The site on this autophagy-related protein from Stentor coeruleus poses a problem of mixed chemistry. Leucines, cysteines and aromatic rings offer nonpolar surface, but lysines, an arginine and an aspartate lie among them, so a binder must cover the greasy parts while accommodating the charges.

Target sequence: MWKFKEDHTLDERKKEVGKIARFWPDKIPMVLEKFKNSRLDNIPKAKLLCPRTYSFFQFISCLRTKLKLDSKQALYVFANEKQLVTGDKSILELYEECKDEDGFLYLKYCEHETLGCNYNLSSE

Starting nanobody (VHH): EVQLVESGGGQVETGGSLRLSCQASGSTFENYEPAWFRQRPGKEREFVATISPGGSRTTYGSSVKGRFTISRDNAKSTVYLQMNSLKPEDTAVYYCYAFSIFDYSWGQGTQVTVSS

The two are predicted to dock like this:
């Protein structure tokens, strides 16, 4: 689930997307949260703006830098907690395919390829 | 987190010039797309100018194009707005804005007053 949706009503989230569209028409509104079981760092601000022209690969590069990850550390990103995002898609394409009803694109990240980052929950 | 401090505002006569500065701190400035916005009395905040991270691409609002110039100095973490041929309708609070993927921040604003 999403902490951002728990903290903000649907109407509040829609109003925020409307403001973003008015003031920053060239940006994609996004929410980025960590999977609960991930050992990666949290990013303090969940709400993000990404240029419409970015590829997903460019977004991942920026995220790795923000998280201070070196080349040996894995990073996986999922749209709507369901879909592992591949690097050749543009942020705009991903937005159009996966945006929420409130107008935000919701992404989660972790260090594991398995959905939900559930190593310890599944192991014996 | 980026913090923005504007300077260079003040009072100037019609036809005059001012140069606004916005100093960024707290983050790597080169990853930010800076912009200037303004809020005229009784109006909503409006776009003035933006410049790409590398400095090669600039975009201006139609009311300021040809009179205002945005520039950036990444070594000094600073963005500038050179305002020439100022008009009374340019009177506003001018806000520096900086965008990166993981943060967007506003400065506190600087008043520009253009007298007749």
């Amino acid at each position: 689930m999403w902490k951002f949706k728990e903290d903000h009503t649907l109407d509040e989230r829609k109003k925020e997307v409307g403001k973003i569209a008015r003031f920053w028409p060239d940006k994609i509104p996004m929410v980025l949260e960590k999977f609960k079981n991930s050992r990666l760092d949290n990013i303090p601000k969940a709400k993000l703006l990404c240029p419409r022209t970015y590829s997903f690969f460019q977004f991942i590069s920026c995220l790795r830098t923000k998280l201070k990850l070196d080349s040996k550390q894995a990073l996986y990103v999922f749209a709507n907690e369901k879909q592992l995002v591949t690097g050749d898609k543009s942020i705009l394409e991903l937005y159009e395919e996966c945006k929420d009803e409130d107008g935000f694109l919701y992404l989660k990240y972790c260090e594991h390829e398995t959905l939900g980052c559930n190593y310890n929950l599944s192991s014996e | 987190e980026v913090q923005l401090v504007e300077s260079g505002g003040g009072q100037v006569e019609t036809g005059g010039s001012l140069r606004l500065s916005c100093q960024a701190s707290g983050s790597t400035f080169e990853n930010y797309e800076p912009a200037w916005f303004r809020q005229r009395p009784g109006k909503e905040r409006e776009f003035v100018a933006t410049i790409s991270p590398g400095g090669s691409r600039t975009t201006y609002g139609s009311s300021v194009k040809g009179r205002f110039t945005i520039s950036r100095d990444n070594a000094k973490s600073t963005v500038y707005l050179q305002m020439n041929s100022l008009k009374p309708e340019d009177t506003a609070v001018y806000y520096c804005y900086a965008f990166s993927i993981f943060d967007y921040s506003w400065g506190q604003g600087t008043q520009v007053t253009v007298s007749s």

Every structure and binding outcome described here comes from computation, and none from experiment. Residues are numbered sequentially along each chain, without an antibody numbering scheme.

At the start, the binder's third variable loop, CDR3, supplies much of the packing. Its Ile101 and Phe102 cover a nonpolar patch that includes target Leu48, Cys50, Phe59 and Cys62, and its Phe99 lies against target Lys27, Leu49 and Pro51. Binder Phe37, Tyr97 and Trp106 meet target Trp24, while Glu33 in CDR1 pairs with target Lys27 close to the like-charged Asp26.

Trial 1 is P34L/Y104D. With these swaps in place, predicted binding is stronger than for the starting design, and this becomes the incumbent, the best design so far. Position 34 in CDR1 has no lasting target contact either way. In CDR3, Tyr104 grazes target Lys45 and Lys47, and Asp104 grazes only Lys45. An acid may suit those lysines, but the contacts do not explain the gain, since binder Asp103 loses its salt bridge to Lys45 and binder Trp106 leaves target Trp24.

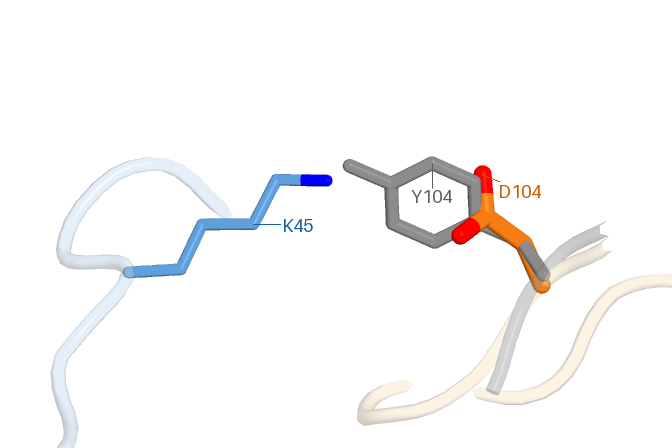
Y104D beside target Lys45, with the old binder laid onto the new pose, the old side chain gray, the new one orange and the target residue blue. The close-ups each come from a single predicted structure, whose polar contacts are dashed; the description keeps to bonds found in a majority of the models.

Trial 2 is R57K/I101T. Predicted binding deteriorates, and the incumbent stays. Its Arg57 in CDR2 forms a salt bridge with target Asp26, and its Ile101 rests against target Cys50, Pro51, Tyr54, Phe59 and Cys62. The variant cannot be placed reliably. Lysine keeps the charge, whereas threonine brings a hydroxyl to a nonpolar surface, which makes I101T the likelier cause.

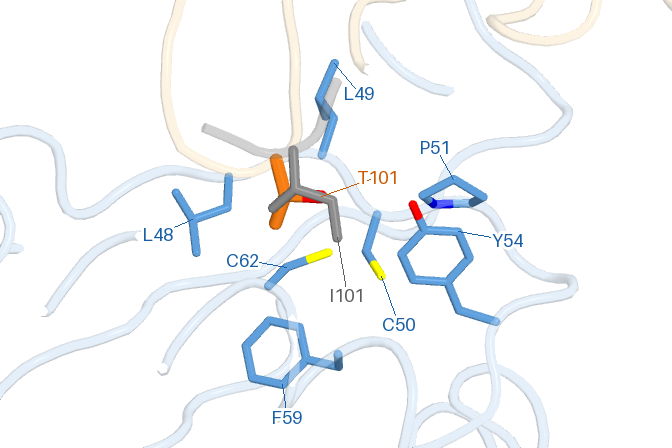
I101T with target Cys50, Pro51, Tyr54, Phe59 and Cys62.

Trial 3 is Y97R/F102Y. Following these CDR3 swaps, the modelled complex shows greatly impaired binding, and neither is kept. In the incumbent, Tyr97 leans on target Trp24, and Phe102 sits among target Leu32, Ile43, Leu48, Cys62, Leu63 and Lys66. No dependable pose emerges for the variant. Burying a hydroxyl in that pocket could be costly, as could replacing the ring beside Trp24 with a charge.

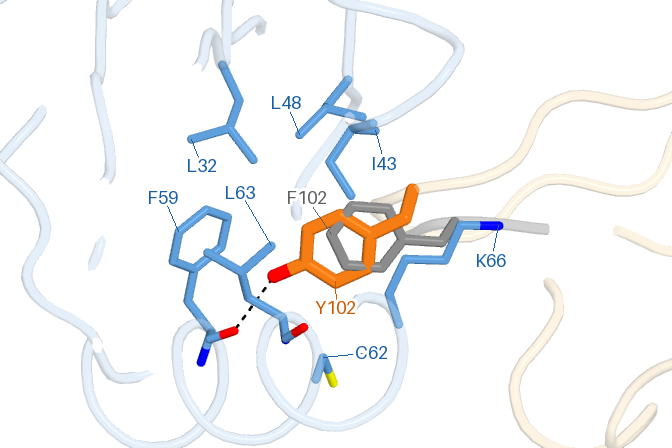
F102Y among target Leu32, Ile43, Leu48, Phe59 and Leu63.

Trial 4 is Y97H/F102Q. With this pair in place, binding is expected to be far weaker than for the incumbent, which stands. Histidine offers target Trp24 a smaller, more polar ring, and glutamine offers the pocket an amide that needs hydrogen bonds. Lost nonpolar packing is a reasonable inference, although the new contacts are too uncertain to read.

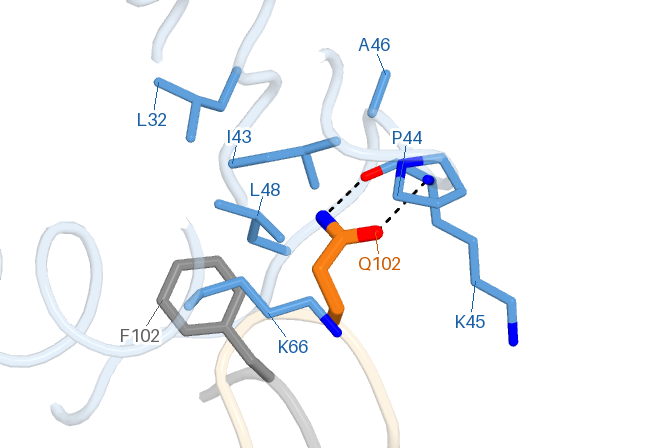
F102Q with target Leu32, Ile43, Lys45, Leu48 and Lys66.

Trial 5 is Y97K/F102D. Computed binding deteriorates sharply, and the pair is dropped. Both binder rings give way to charges, and the model finds no convincing arrangement. Although target Lys66 borders the pocket, it probably cannot repay the cost of stripping water from an aspartate among leucines.

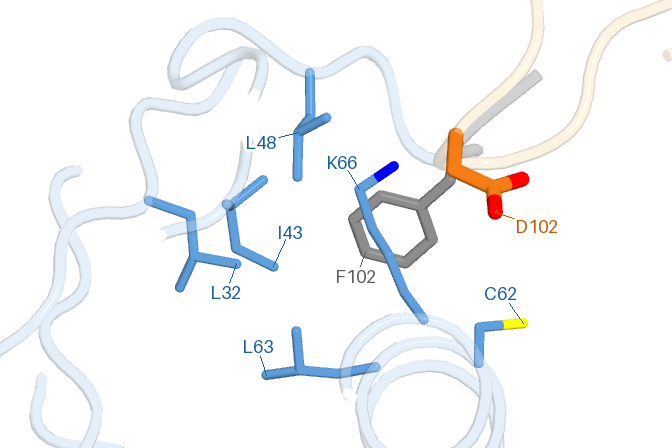
F102D with target Leu32, Leu48, Leu63 and Lys66.

Trial 6 is Y97A/F102M. Following these swaps, the complex shows severely impaired binding in the prediction, so the incumbent remains. Methionine preserves nonpolar character at binder position 102, but alanine removes the ring that meets target Trp24. The pose is again unresolved, and because these two positions have changed together each time, neither can take the blame alone.

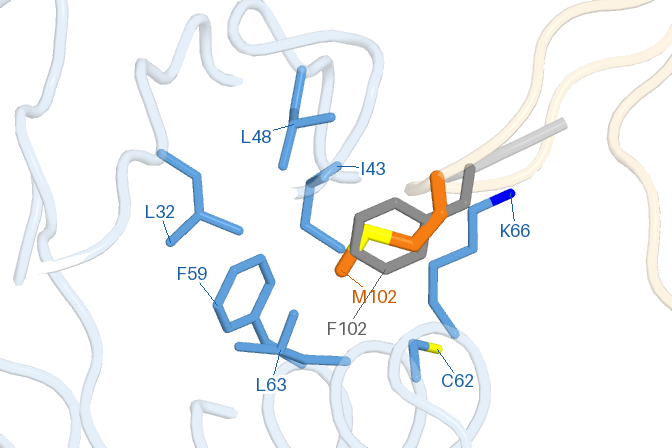
F102M among target Leu32, Leu48, Phe59, Cys62 and Leu63.

Trial 7 is E33D/S100L. With both in place, predicted binding is far stronger, and the variant becomes the incumbent. Binder Asp33 keeps the salt bridge to target Lys27, despite lying near Asp26. Position 100 in CDR3 makes no steady contact as either serine or leucine.

The new contacts arise in CDR2: binder Thr50 meets target Trp24, Arg57 meets target Pro25, and Thr59 hydrogen-bonds to the backbone of target Phe23. In exchange, binder Phe37, Glu44 and Ile101 release target Phe23, Arg22 and Pro51, respectively. The shorter acid may draw CDR2 toward the target, though a contribution from Leu100 cannot be excluded.

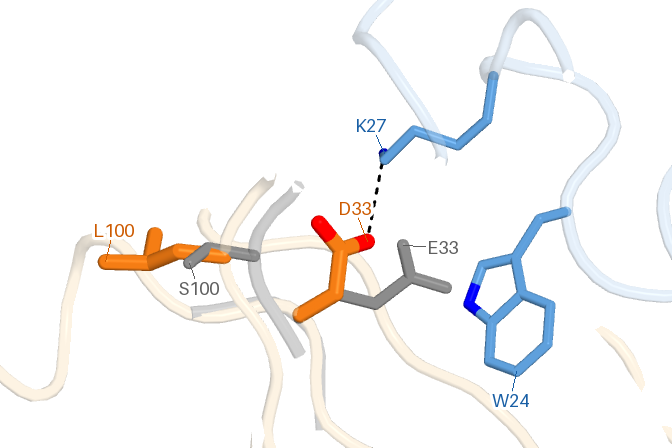
E33D/S100L with target Trp24 and Lys27, the old binder laid onto the new pose.

Trial 8 is T50M/I101V. Modelled binding deteriorates greatly, and the incumbent holds. Its Thr50 touches target Trp24 and hydrogen-bonds to the Phe23 backbone, whereas Met50 lacks the hydroxyl and lies against target Asp26. The pose moves, and binder Arg57 and Thr59 lose their newly gained contacts. Val101 retains target Cys50 and Phe59 while trading Cys62 for Tyr54. Disruption of CDR2 by the longer methionine seems the better explanation.

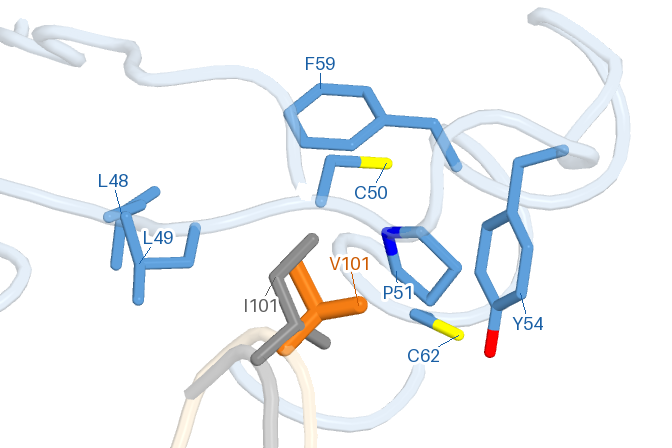
I101V with target Leu48, Cys50, Tyr54, Phe59 and Cys62.

Trial 9 is D33E/D103E. Following this lengthening of two acids, the predicted complex shows heavily impaired binding, and both are discarded. Binder Glu33 still reaches target Lys27, but the CDR2 contacts gained in trial 7 disappear even with Leu100 present, which supports a role for length at position 33. In CDR3, Glu103 also loses the salt bridge that Asp103 makes with target Lys66, so the penalty may be shared.

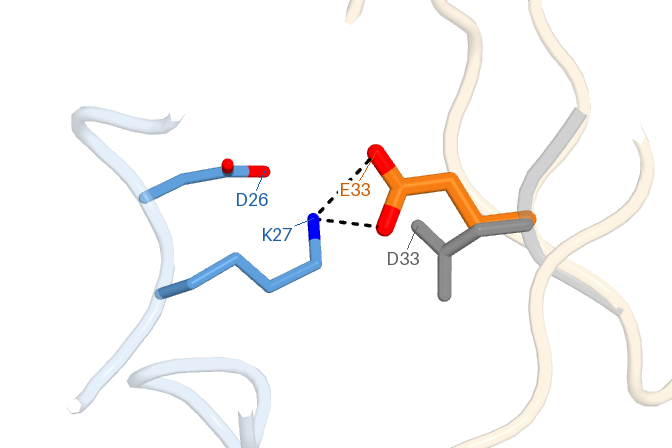
D33E beside target Asp26 and Lys27, the old binder laid onto the new pose.

Trial 10 is D33G/F102L. With these swaps in place, computed binding is far weaker than for the incumbent, which is retained. Glycine cannot pair with target Lys27, and leucine brings less surface to the pocket than phenylalanine, though it remains nonpolar. The missing acid is a plausible cause, but there is no trustworthy pose to check it against.

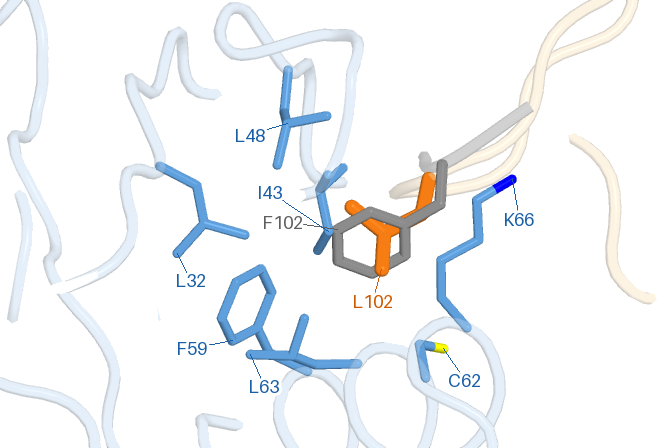
F102L among target Leu32, Ile43, Leu48, Phe59 and Leu63.

Trial 11 is D33K/F102D. Predicted binding deteriorates steeply, and neither swap survives. Binder Lys33 would face target Lys27 with a like charge, and Asp102 would carry a charge into the nonpolar pocket. Either could explain why the model fails to settle on a placement.

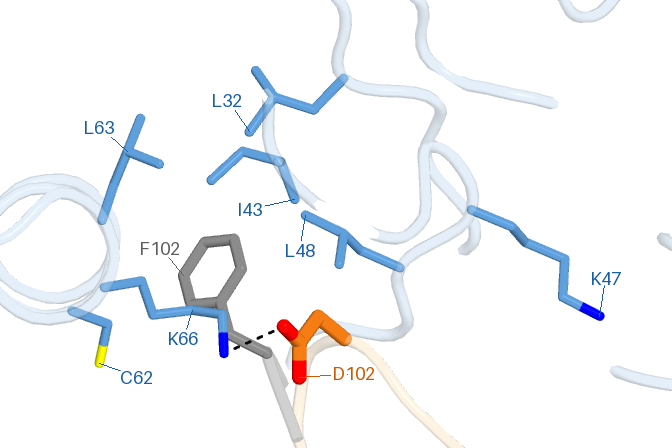
F102D with target Leu32, Ile43, Lys47, Leu48 and Lys66.

Trial 12 is T59K/Y97D. Following these swaps, the modelled complex shows greatly impaired binding, leaving the incumbent in place. Its Thr59 lies against target Phe23 and Pro25 and bonds to the Phe23 backbone, while its Tyr97 now only brushes target Lys45. The variant's pose is uncertain. A long lysine is unlikely to reproduce threonine's close fit, and losing the ring at position 97 may also unsettle the base of CDR3.

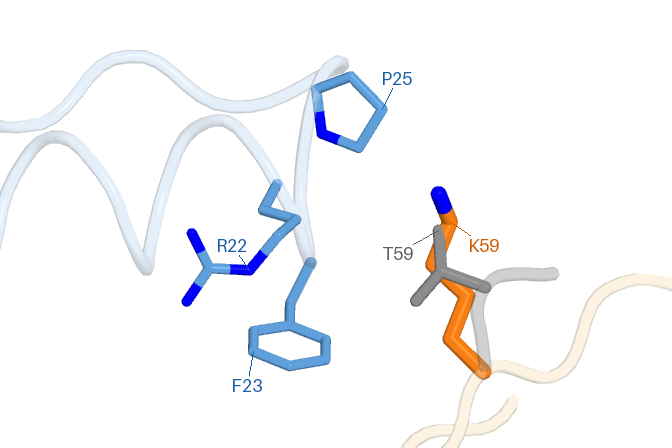
T59K beside target Arg22, Phe23 and Pro25.

Trial 13 is T59Q/F99W. With this pair in place, binding is expected to be far weaker, and the incumbent stays. Binder Gln59 keeps target Pro25 but loses Phe23 and its backbone hydrogen bond. Trp99 gains target Cys50 and Pro51 while giving up Trp24, and binder Thr50 and Arg57 come away from target Trp24 and Pro25. The larger side chains appear to loosen the hold on this target loop.

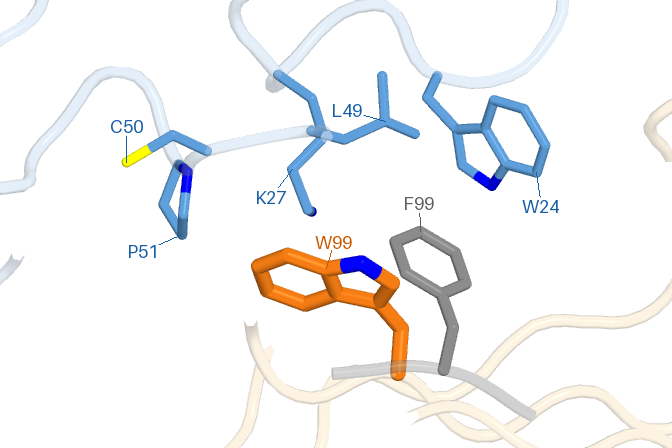
F99W with target Trp24, Lys27, Leu49, Cys50 and Pro51.

Trial 14 is F99L/F102L. Predicted binding remains comparable, and the incumbent keeps its phenylalanines. Binder Leu99 holds target Trp24 and Leu49 but loses Lys27. Leu102 still touches target Leu48, Cys62, Leu63 and Lys66, but loses Leu32, Ile43, Phe59 and the hydrogen bond from its own backbone to Lys66. New packing of binder Asp33 on target Trp24, and of Asp104 on target Lys45, may compensate. Neither ring seems essential, which points toward D33G as the main liability in trial 10.

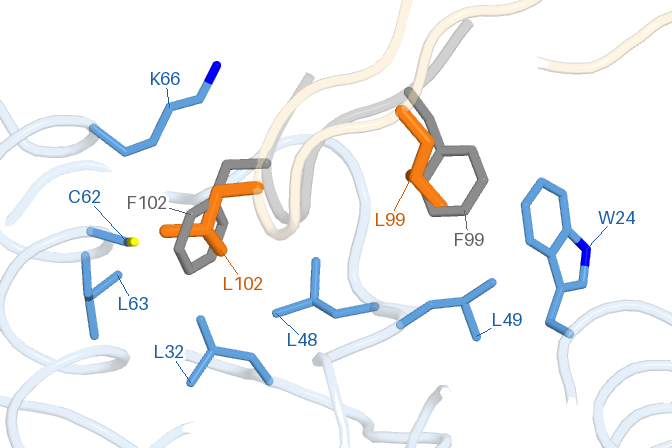
F99L/F102L with target Trp24, Leu48, Leu49, Cys62 and Leu63.

Trial 15 is D33Y/R57Y. Following these swaps, the computed complex shows severely impaired binding, and they are set aside. In the incumbent, Asp33 pairs with target Lys27, and Arg57 lies along target Pro25 and Asp26. The tyrosines remove both complementary charges and may crowd the loop, though no reliable pose shows what they do.

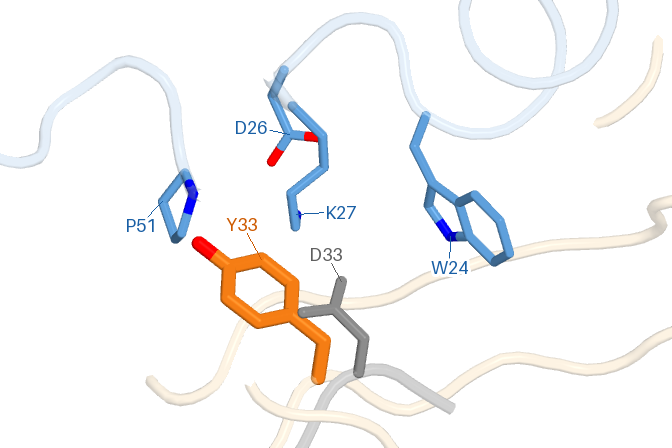
D33Y with target Trp24, Asp26, Lys27 and Pro51.

Trial 16 is D33E/R57S. With both in place, predicted binding is weaker than for the incumbent, which stands. Binder Glu33 preserves the bridge to target Lys27, but Ser57 makes no lasting contact. The binder repositions: its Thr50 and Phe99 leave target Trp24, Phe99 picks up target Pro51, and Thr59 loses its backbone partner. As in trial 9, glutamate accompanies a looser CDR2, suggesting that the right charge alone is insufficient.

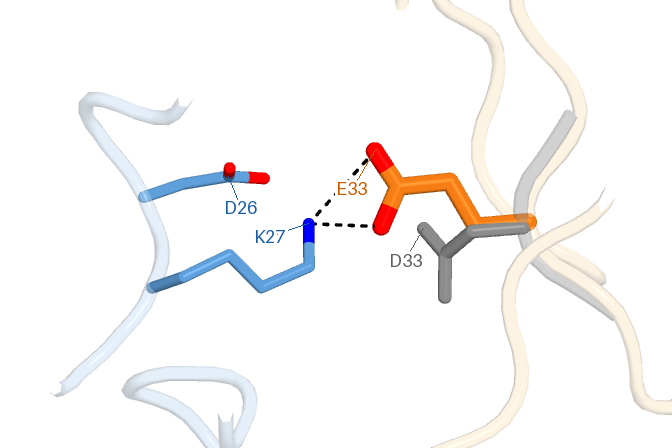
D33E with target Asp26 and Lys27, the old binder laid onto the new pose.

Trial 17 is S52N/I101V. Modelled binding improves, and the variant becomes the incumbent. Position 52 in CDR2 only skims target Asp26, before and after. Binder Val101 keeps target Cys50 and Phe59, loses Cys62 and adds Leu48 and Tyr54, while Phe102 lets go of target Ile43. Valine may seat the loop better, but its effect cannot be separated from that of Asn52. Its acceptance here strengthens the case against T50M in trial 8.

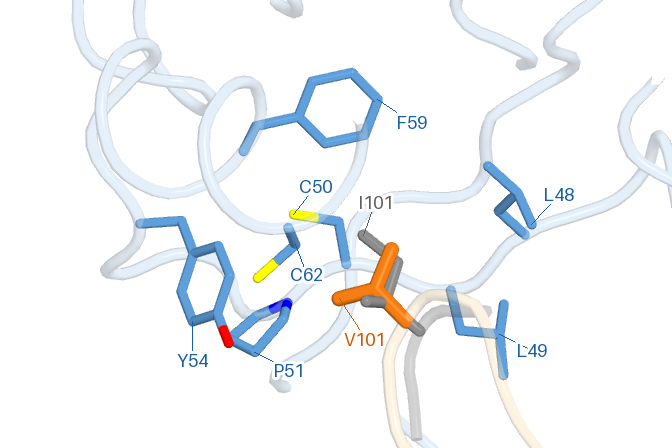
I101V among target Leu48, Cys50, Tyr54 and Phe59.

Trial 18 is V101Y/D104Y. Following these swaps, the predicted complex shows greatly impaired binding, and the incumbent is retained. Tyrosine may be too large for the space that binder Val101 occupies, and D104Y removes the salt bridge that Asp104 now makes with target Lys45. The variant has no credible pose to distinguish these explanations.

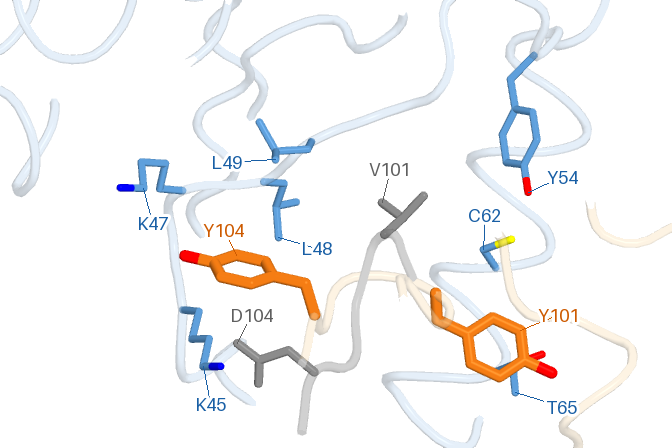
V101Y/D104Y with target Lys45, Lys47, Leu48, Tyr54 and Cys62.

The best design overall comes from trial 17 and carries E33D/P34L/S52N/S100L/I101V/Y104D. Its interface is modelled with confidence, and its predicted binding is far stronger than that of the starting nanobody.

Final sequence: EVQLVESGGGQVETGGSLRLSCQASGSTFENYDLAWFRQRPGKEREFVATINPGGSRTTYGSSVKGRFTISRDNAKSTVYLQMNSLKPEDTAVYYCYAFLVFDDSWGQGTQVTVSS

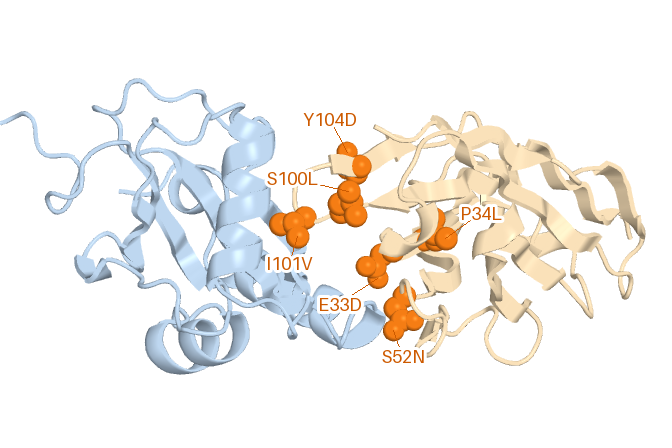
The whole final complex, with the target pale blue, the binder pale orange and the side chains that differ from the start as orange spheres.

The predictions favor a binder that covers the target's nonpolar patch with CDR3 while holding the stretch from target Phe23 to Lys27. For the patch, they favor a compact aliphatic residue at binder position 101, valine or isoleucine, and phenylalanine at 99 and 102, where a pair of leucines is comparable. At its edge, binder Asp103 and Asp104 pair with target Lys66 and Lys45, respectively, and binder Tyr97 hydrogen-bonds to the same Lys45.

Along the other stretch, they favor a short acid at binder position 33 for target Lys27, threonines at 50 and 59 for the backbone of target Phe23, and arginine at 57 against target Pro25 and Asp26. The binder's framework rings, Phe37 and Phe47, add packing on target Trp24. Binder Leu34, Asn52 and Leu100 belong to favored designs, but direct contacts do not establish their value.

Because every trial pairs two swaps, the cautions remain inferences. The predictions disfavor polar or charged side chains at binder positions 101 and 102, loss of Tyr97, longer replacements for the threonines at 50 and 59, and any lengthening, removal or charge reversal of the acid at 33.